The surface that this antibody Fv covers is a patch of helices and adjoining loops, with many nonpolar side chains, on an HTH cro/C1-type domain-containing protein from Clostridia.

Target sequence: MKNRIAEYRKKAGMSQDQLSKKIGISRPYLSDIERGIKIPGAIIVKKICNILKTNFEALFFTEDVHYSEHILLKTAGRER

Starting binder: VH: QVQLQQSGTELKKPGASVKISCKATGYTFTNVSYEWIKQRPGHGLEWIGEILLKDGETNYNENFKGKATFTANTSSNTVYMQLSSLTSEDSAVYYCARLDIPDDSNYWGQGTLVTVSA VL: DIVMTQSQKFMSTSVGDRVSVTCKASQNVFIFLAWYQEKPGQSPKTLIYSTSKRHSGVPDRFTGSASGTDFTLTITNVQSEDLAEYFCQQRLELPYTFGGGTKLEIK

Folding the sequences together gives this model.
């Protein structure tokens, strides 16, 4: 799940260690979230938004699951 | 392996209070949330609210503020919901559910029937 | 409050069939949607969370998908034990509201 958490974290002057401690999760798990490997639950997302003083739409390049995912799959399928 | 055992059926009169327990057995993480859900025939499912065990934070559905109050006893792995000023509209099956933070996956208790009648 | 609508209250199918249960959110809930199964005489069980992730022990014949605010639980190779009521729930904003449910009957 693509997101801008790392971008907003760095703008706030925070390390992964600092943010993960404030959220109450492990640093490796935060790293997986930032890289889009893991999908965080709603409680974790709300904490991230509150700490980084932003909202879900700003952090997550949330695309229409069918429309946006379909477009992304077409683009990815043409990568060589 | 987490199992949630709720307290038994409650028969109450209008104006009374009731306290429902939800005990977790098996492995228990401290970074969890407990949620409460009301089910009445013909009215579907209503989310009542949650209690986060790590810091005791509670969040209530506005419709249940003043009706429901959550507490926890961490030494016994038990959470409670108290319903006050009971009316016939409070007659329902009440579920607790446990969410392991950081994901949205949860486990449900067996439910507690509360009947309010004169 | 976000309203979750399951327009199909009842569905009938046969063992081996493919069936889709739908749920519509009144506003964008992104990925934060869960599906629950309530079999007769039993408490609800979590089937799907985060739109498409199967809960532990859920067979892979249950799949979740979405298009915008339209969410779908698809059951392939329907089994007799799939006789249940299916509920969606949005988990983005408090209160975490449920759909009205869809009762699946197996012929």
């Amino acid at each position: 799940m693509k997101n801008r958490i790392a971008e907003y974290r760095k703008k706030a002057g925070m390390s992964q260690d600092q943010l993960s401690k404030k959220i109450g999760i492990s640093r490796p798990y935060l790293s997986d979230i930032e890289r889009g490997i893991k999908i965080p639950g709603a409680i974790i997302v709300k904490k991230i938004c509150n700490i980084l003083k932003t909202n879900f739409e700003a952090l997550f390049f949330t695309e229409d699951v069918h429309y946006s995912e379909h477009i992304l799959l077409k683009t990815a399928g043409r990568e060589r | 392996q987490v199992q949630l055992q709720q307290s038994g059926t409650e028969l109450k009169k209008p104006g009374a209070s009731v306290k429902i327990s939800c005990k977790a057995t098996g492995y228990t993480f401290t970074n969890v949330s407990y949620e409460w859900i009301k089910q009445r025939p013909g009215h579907g499912l209503e989310w009542i609210g949650e209690i986060l065990l790590k810091d005791g934070e509670t969040n209530y559905n506005e419709n249940f503020k003043g009706k429901a109050t959550f507490t926890a006893n961490t030494s016994s792995n038990t959470v409670y919901m108290q319903l006050s000023s009971l009316t016939s509209e409070d007659s329902a099956v009440y579920y607790c559910a446990r969410l392991d933070i950081p994901d949205d996956s949860n486990y449900w208790g067996q439910g507690t029937l509360v009947t309010v009648s004169a | 409050d976000i309203v979750m609508t399951q327009s199909q209250k009842f569905m009938s199918t046969s063992v081996g069939d493919r069936v889709s249960v739908t749920c519509k959110a009144s506003q964008n809930v992104f990925i934060f949607l869960a599906w629950y199964q309530e079999k007769p005489g039993q408490s609800p069980k979590t089937l799907i969370y985060s739109t498409s992730k199967r809960h532990s022990g859920v067979p892979d014949r249950f799949t979740g998908s979405a298009s915008g605010t339209d969410f779908t639980l698809t059951i392939t190779n329907v089994q007799s034990e799939d006789l249940a009521e299916y509920f969606c729930q949005q988990r983005l904003e408090l209160p975490y509201t449920f759909g009205g449910g869809t009762k699946l009957e197996i012929k």

Every structure and outcome here comes from computer prediction, not from measurement. H: and L: mark the binder's heavy and light chains, each numbered sequentially, and target residues have no prefix. Each mutant is compared with the parent, the best design so far.

## H:N106V

The starting design has no reliably modelled pose, so H:N106 in CDR-H3 has no known partners. What happens when this polar amide becomes valine?

Predicted affinity rises sharply, and the mutant becomes the parent. H:V106 makes no lasting contact with the target, so the effect is probably indirect, perhaps through the shape of the loop.

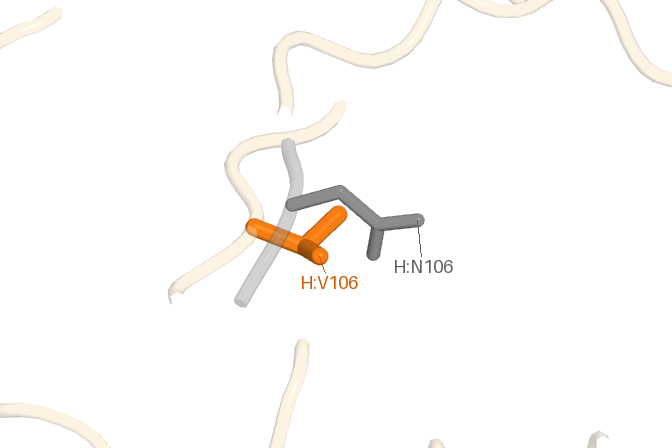
H:N106V has no target residue close enough to draw; the close-ups show old side chains in gray, new ones in orange and target residues in blue. Here and below, any dashes link polar atoms that lie close in one sampled model; some don't hold up in repeat predictions, and the text doesn't count them.

## L:T51L

L:T51 in CDR-L2 has no steady partner on the target. What does a larger, greasier leucine do here?

The mutant is predicted to bind more weakly. Leucine finds no steady partner either, and the pose shifts. The contacts do not explain the loss.

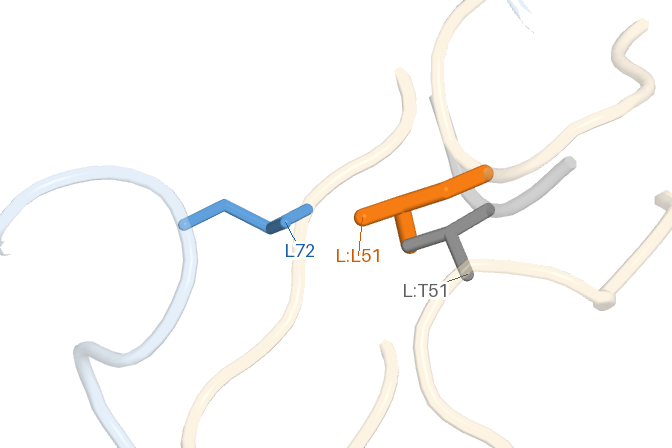
L:T51L is shown with target residue L72.

## H:P102R

H:P102 in CDR-H3 packs against Y29, and its backbone hydrogen-bonds to Y29 and to the backbone of G41. How does arginine compare?

It is predicted to diminish binding. These contacts all survive, but the pose moves, and H:K54 gains a hydrogen bond to the G24 backbone. Proline's rigid ring may hold the loop in a shape that arginine supports less well.

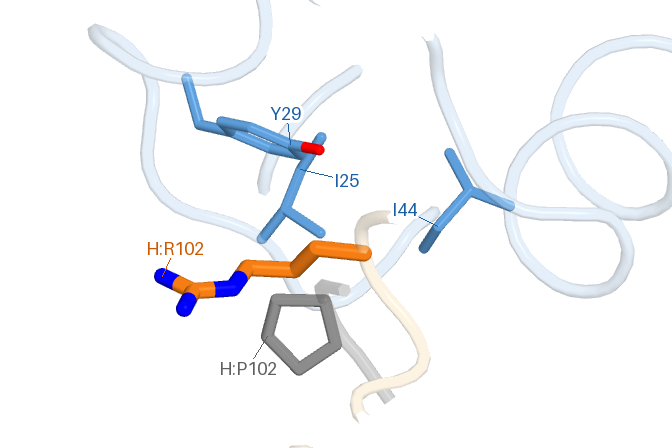
H:P102R is shown with I25, Y29 and I44.

## L:F30L

In CDR-L1, L:F30 rests against F56 and E57. What if its aromatic ring gives way to leucine?

The replacement is predicted to be neutral, and the parent stays. In a shifted pose, leucine keeps F56 and loses E57, suggesting that the phenyl ring is dispensable.

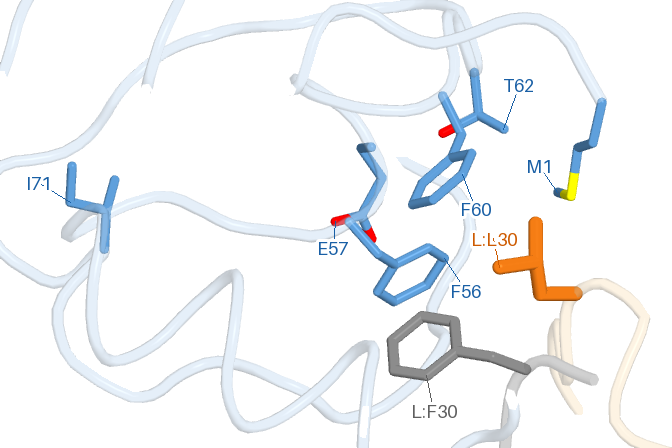
L:F30L is shown among target residues including M1, F56 and E57.

## L:F30H

And if the same phenylalanine, against F56 and E57, becomes histidine?

This mutant is predicted to bind more tightly and is the new parent. The pose shifts, and histidine, like leucine, packs only on F56. A small polar ring may suit a spot near both aromatic and acidic side chains, but the contacts do not explain its advantage.

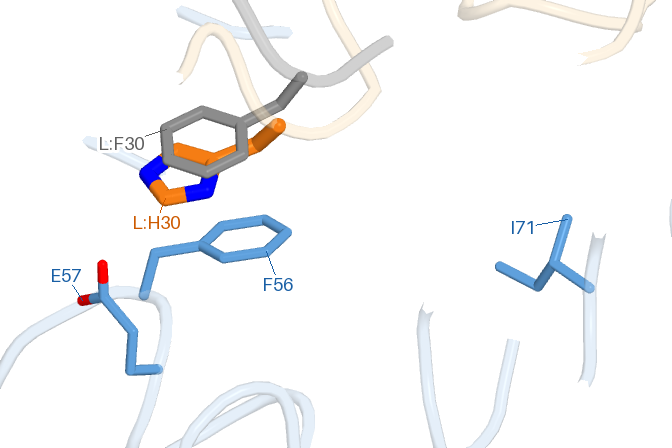
L:F30H is shown with F56, E57 and I71.

## H:P102D

What does aspartate do in place of H:P102, which packs on Y29 and bonds through its backbone to Y29 and G41?

Predicted affinity falls steeply, and no dependable pose emerges. Both a positive and a negative side chain fare worse than proline, which fits a need for its rigidity or its nonpolar ring.

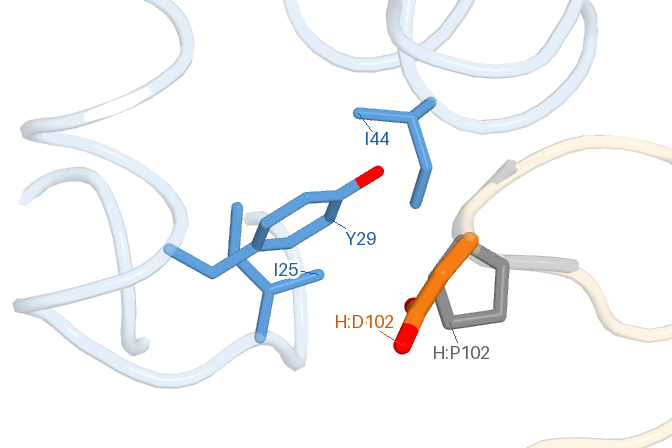
H:P102D is shown with I25, Y29 and I44.

## L:E93D

L:E93 in CDR-L3 makes no sustained contact with the target. Does shortening it to aspartate matter?

Predicted affinity is essentially unchanged, so the parent is retained. Aspartate also lacks a partner, and keeping the charge presumably disturbs little.

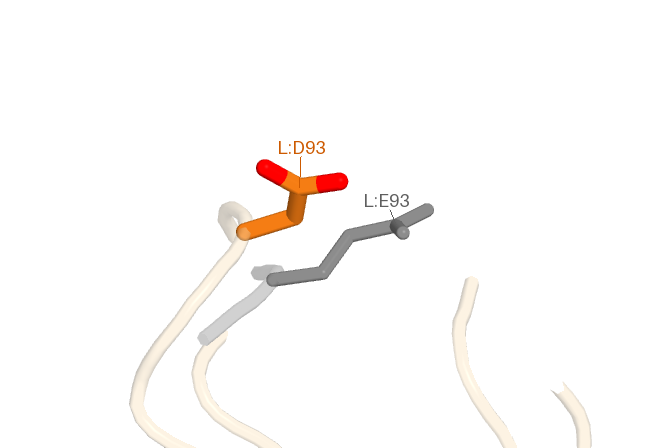
L:E93D is shown with no target residue near enough to draw.

## L:F32Y

L:F32 in CDR-L1 packs against G41, A42, V45 and F56. What comes of adding a hydroxyl to make tyrosine?

The replacement is predicted to be strongly deleterious, leaving the pose uncertain. This nonpolar patch probably offers the hydroxyl too little room, or no partner to make up for the water it sheds.

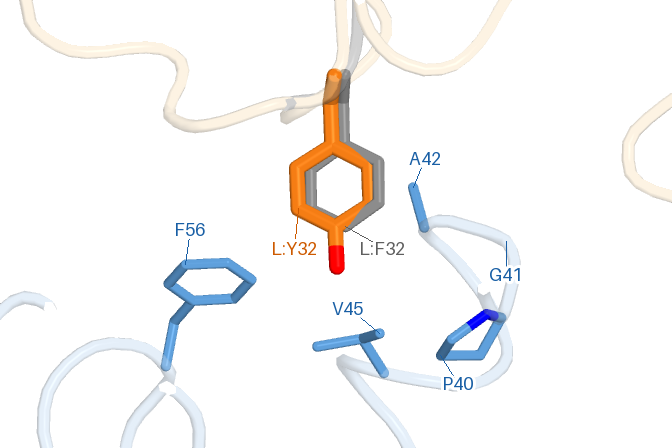
L:F32Y, laid onto the parent's pose, is shown with P40, G41, A42, V45 and F56.

## H:I101L

H:I101 in CDR-H3 lies against I43 and I44. How does its isomer leucine fare?

The mutant is predicted to bind far more weakly and has no trustworthy pose. Both side chains are hydrophobic, so shape is the likely cause: isoleucine branches nearer the backbone, which affects both packing and loop conformation.

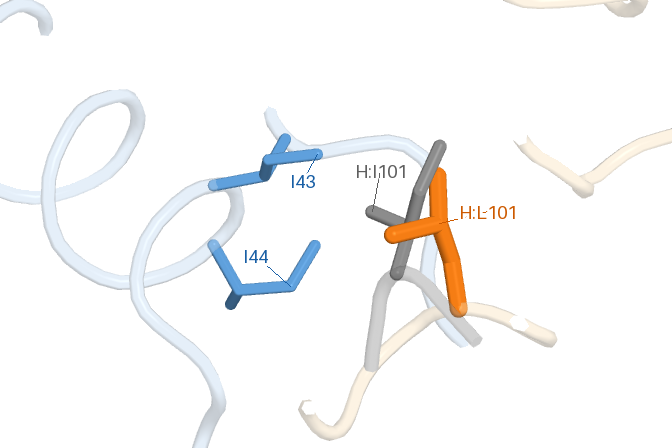
H:I101L is shown with I43 and I44.

## H:D104K

H:D104 in CDR-H3 packs on G41 and hydrogen-bonds to the A42 backbone. What follows when lysine reverses its charge?

Predicted affinity drops heavily, and the binder cannot be placed with confidence. A42 begins a helix, where exposed backbone NH groups typically welcome a carboxylate. Lysine cannot accept such a bond.

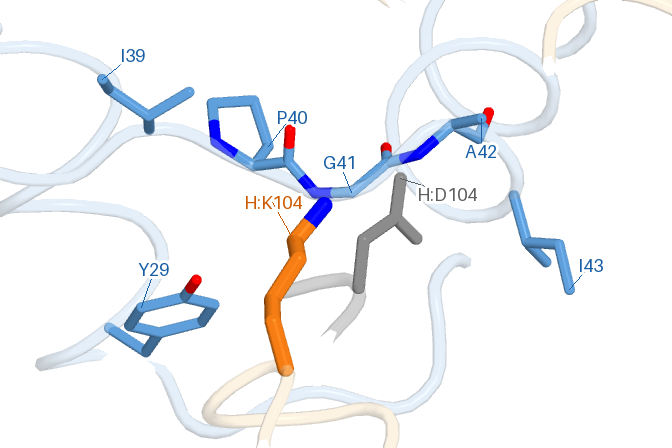
H:D104K, laid onto the parent's pose, is shown with target residues including G41, A42 and I43.

## H:N31S

In CDR-H1, H:N31 hydrogen-bonds to the backbone of G24. What is the effect of serine, also polar but shorter?

It is predicted to diminish binding greatly. Serine only grazes G24, and the pose shifts, bringing L:H30 against E57. Asparagine's longer reach seems necessary for the hydrogen bond.

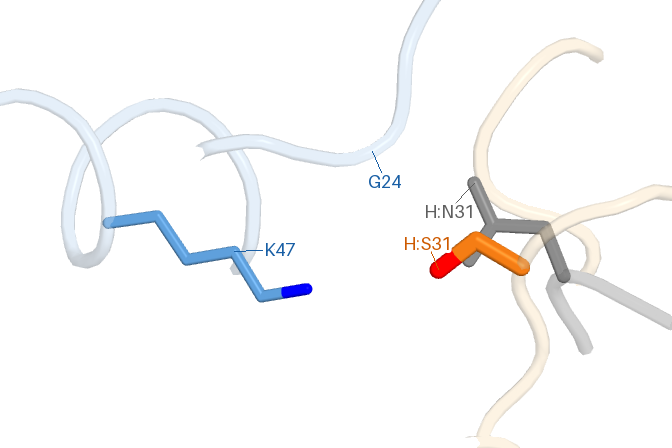
H:N31S is shown with G24 and K47.

## H:D104G

H:D104 sits against G41 and bonds to A42. What if glycine removes the side chain altogether?

Much weaker binding is predicted, with no settled pose. Glycine adds neither bulk nor positive charge, so losing the aspartate itself appears costly, though a floppier loop may contribute.

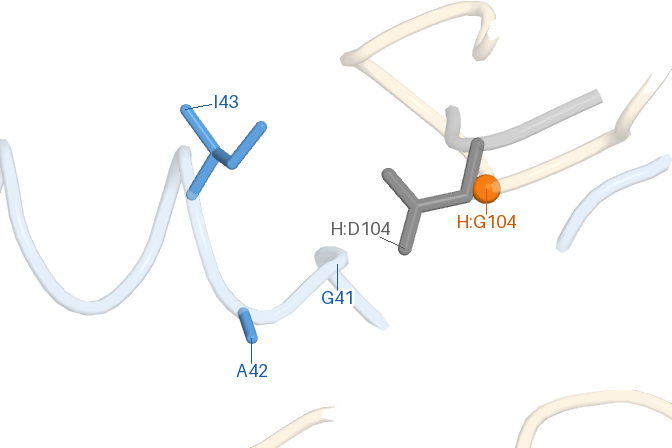
H:D104G is shown with G41, A42 and I43.

## H:D103Y

The neighbouring H:D103 only brushes Y29, I39 and G41. What does a broad tyrosine ring do there?

Predicted affinity falls a long way, and the pose is no longer reliable. Such light contacts explain little, but the ring may crowd the loop, or aspartate may help to shape it.

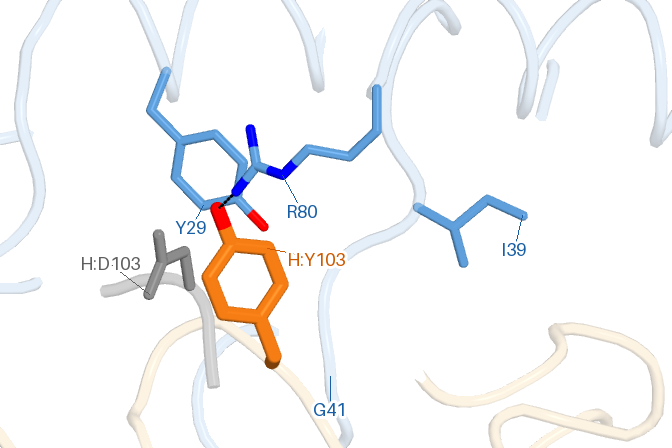
H:D103Y is shown with Y29, I39, G41 and R80.

## L:Y96M

L:Y96 in CDR-L3 makes only glancing contact with K46. What happens with a flexible methionine?

The replacement is predicted to be severely deleterious, and no convincing pose remains. The slight target contact hardly accounts for this. Since this position commonly lies where the two chains meet, tyrosine may brace the binding loops.

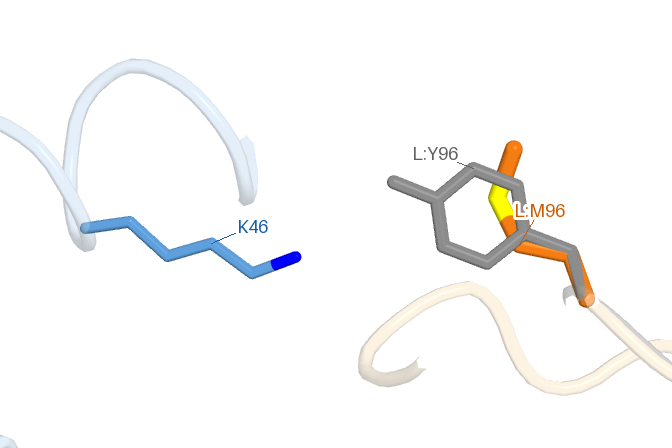
L:Y96M, laid onto the parent's pose, is shown with K46.

## H:L99R

H:L99, near the start of CDR-H3, scarcely reaches I43. How does a long, charged arginine do?

It is predicted to boost binding and is carried forward. H:R99 packs against I43, probably using its hydrocarbon stem while the charged tip stays in more polar surroundings.

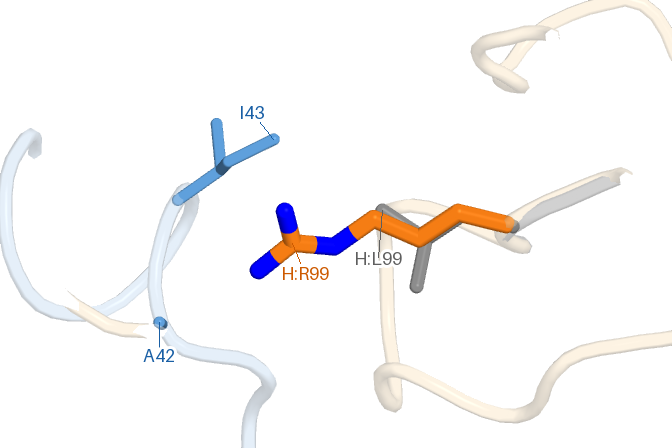
H:L99R is shown with A42 and I43, the old binder laid onto the new pose.

## H:D103H

What if H:D103, in light contact with Y29, I39 and G41, becomes histidine?

The mutant is predicted to bind more weakly. Histidine packs on Y29, but the pose shifts. As with tyrosine, a ring seems a poor substitute for the small acid, even when it makes a firmer contact.

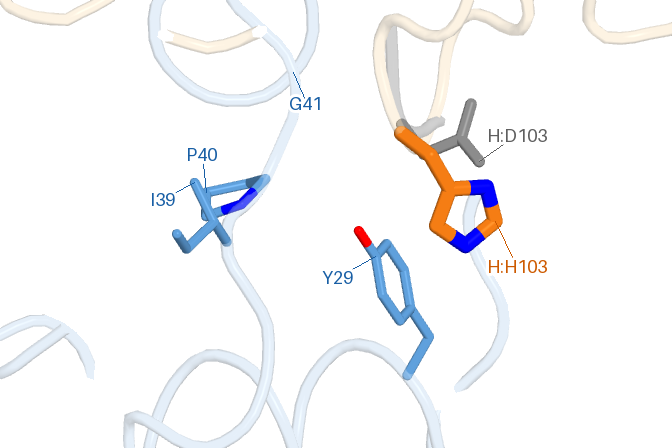
H:D103H is shown with Y29, I39, P40 and G41.

## H:D104Y

How does tyrosine, with its ring and hydroxyl, compare with H:D104 against G41 and the A42 backbone?

Predicted affinity plunges, and the pose is again unresolved. Lysine, glycine and tyrosine differ widely, yet all lack the short carboxylate that appears to fit this helix end.

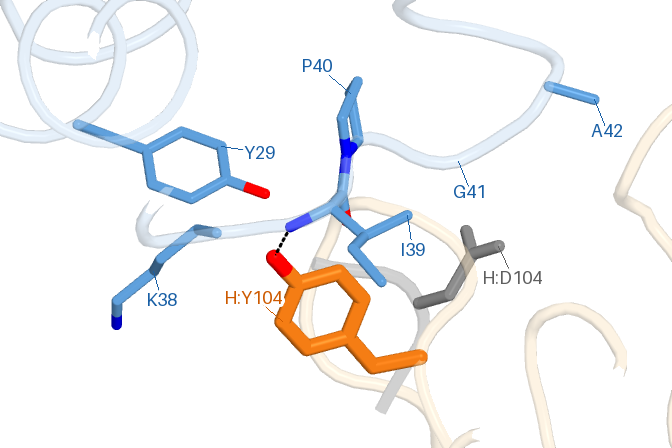
H:D104Y is shown with target residues including Y29, G41 and A42.

## What the target wants

The best design combines H:N106V, L:F30H and H:L99R. It has a confidently modelled interface and is predicted to bind far more tightly than the start.

Final binder: VH: QVQLQQSGTELKKPGASVKISCKATGYTFTNVSYEWIKQRPGHGLEWIGEILLKDGETNYNENFKGKATFTANTSSNTVYMQLSSLTSEDSAVYYCARRDIPDDSVYWGQGTLVTVSA VL: DIVMTQSQKFMSTSVGDRVSVTCKASQNVHIFLAWYQEKPGQSPKTLIYSTSKRHSGVPDRFTGSASGTDFTLTITNVQSEDLAEYFCQQRLELPYTFGGGTKLEIK

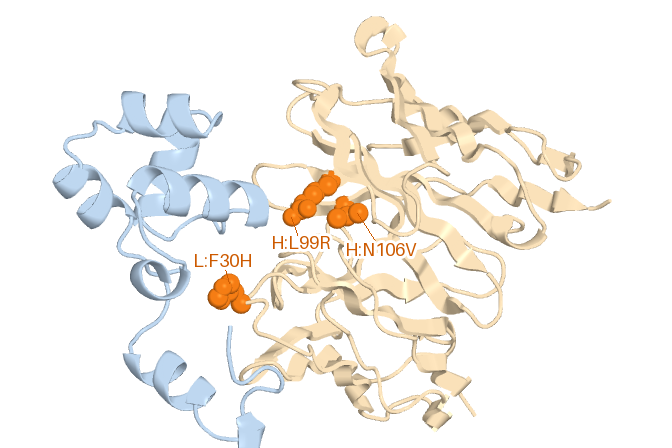
The whole final complex is shown with the target pale blue, the binder pale orange and the side chains that differ from the start as orange spheres.

The predictions favor a CDR-H3 fitted closely to Y29 and the stretch from G41 to I44. That means long-reaching H:R99 on I43, branched H:I101 on I43 and I44, rigid H:P102 at Y29 and G41, and acidic H:D104 at the A42 backbone. H:N31 supplies an amide that reaches G24.

On the light chain, they favor the plain phenyl ring of L:F32 against G41, A42, V45 and F56, with histidine at L:30 beside F56. L:I31 packs on M1, L:K53 packs on I39, and the L:L92 backbone bonds to K46, though these positions are untested.

The predictions also favor keeping H:V106, H:D103, L:T51 and L:Y96, despite their having little or no target contact. They argue against rings at H:103, giving up H:P102 or H:D104, and assuming that a similar side chain will serve at H:N31, H:I101 or L:F32.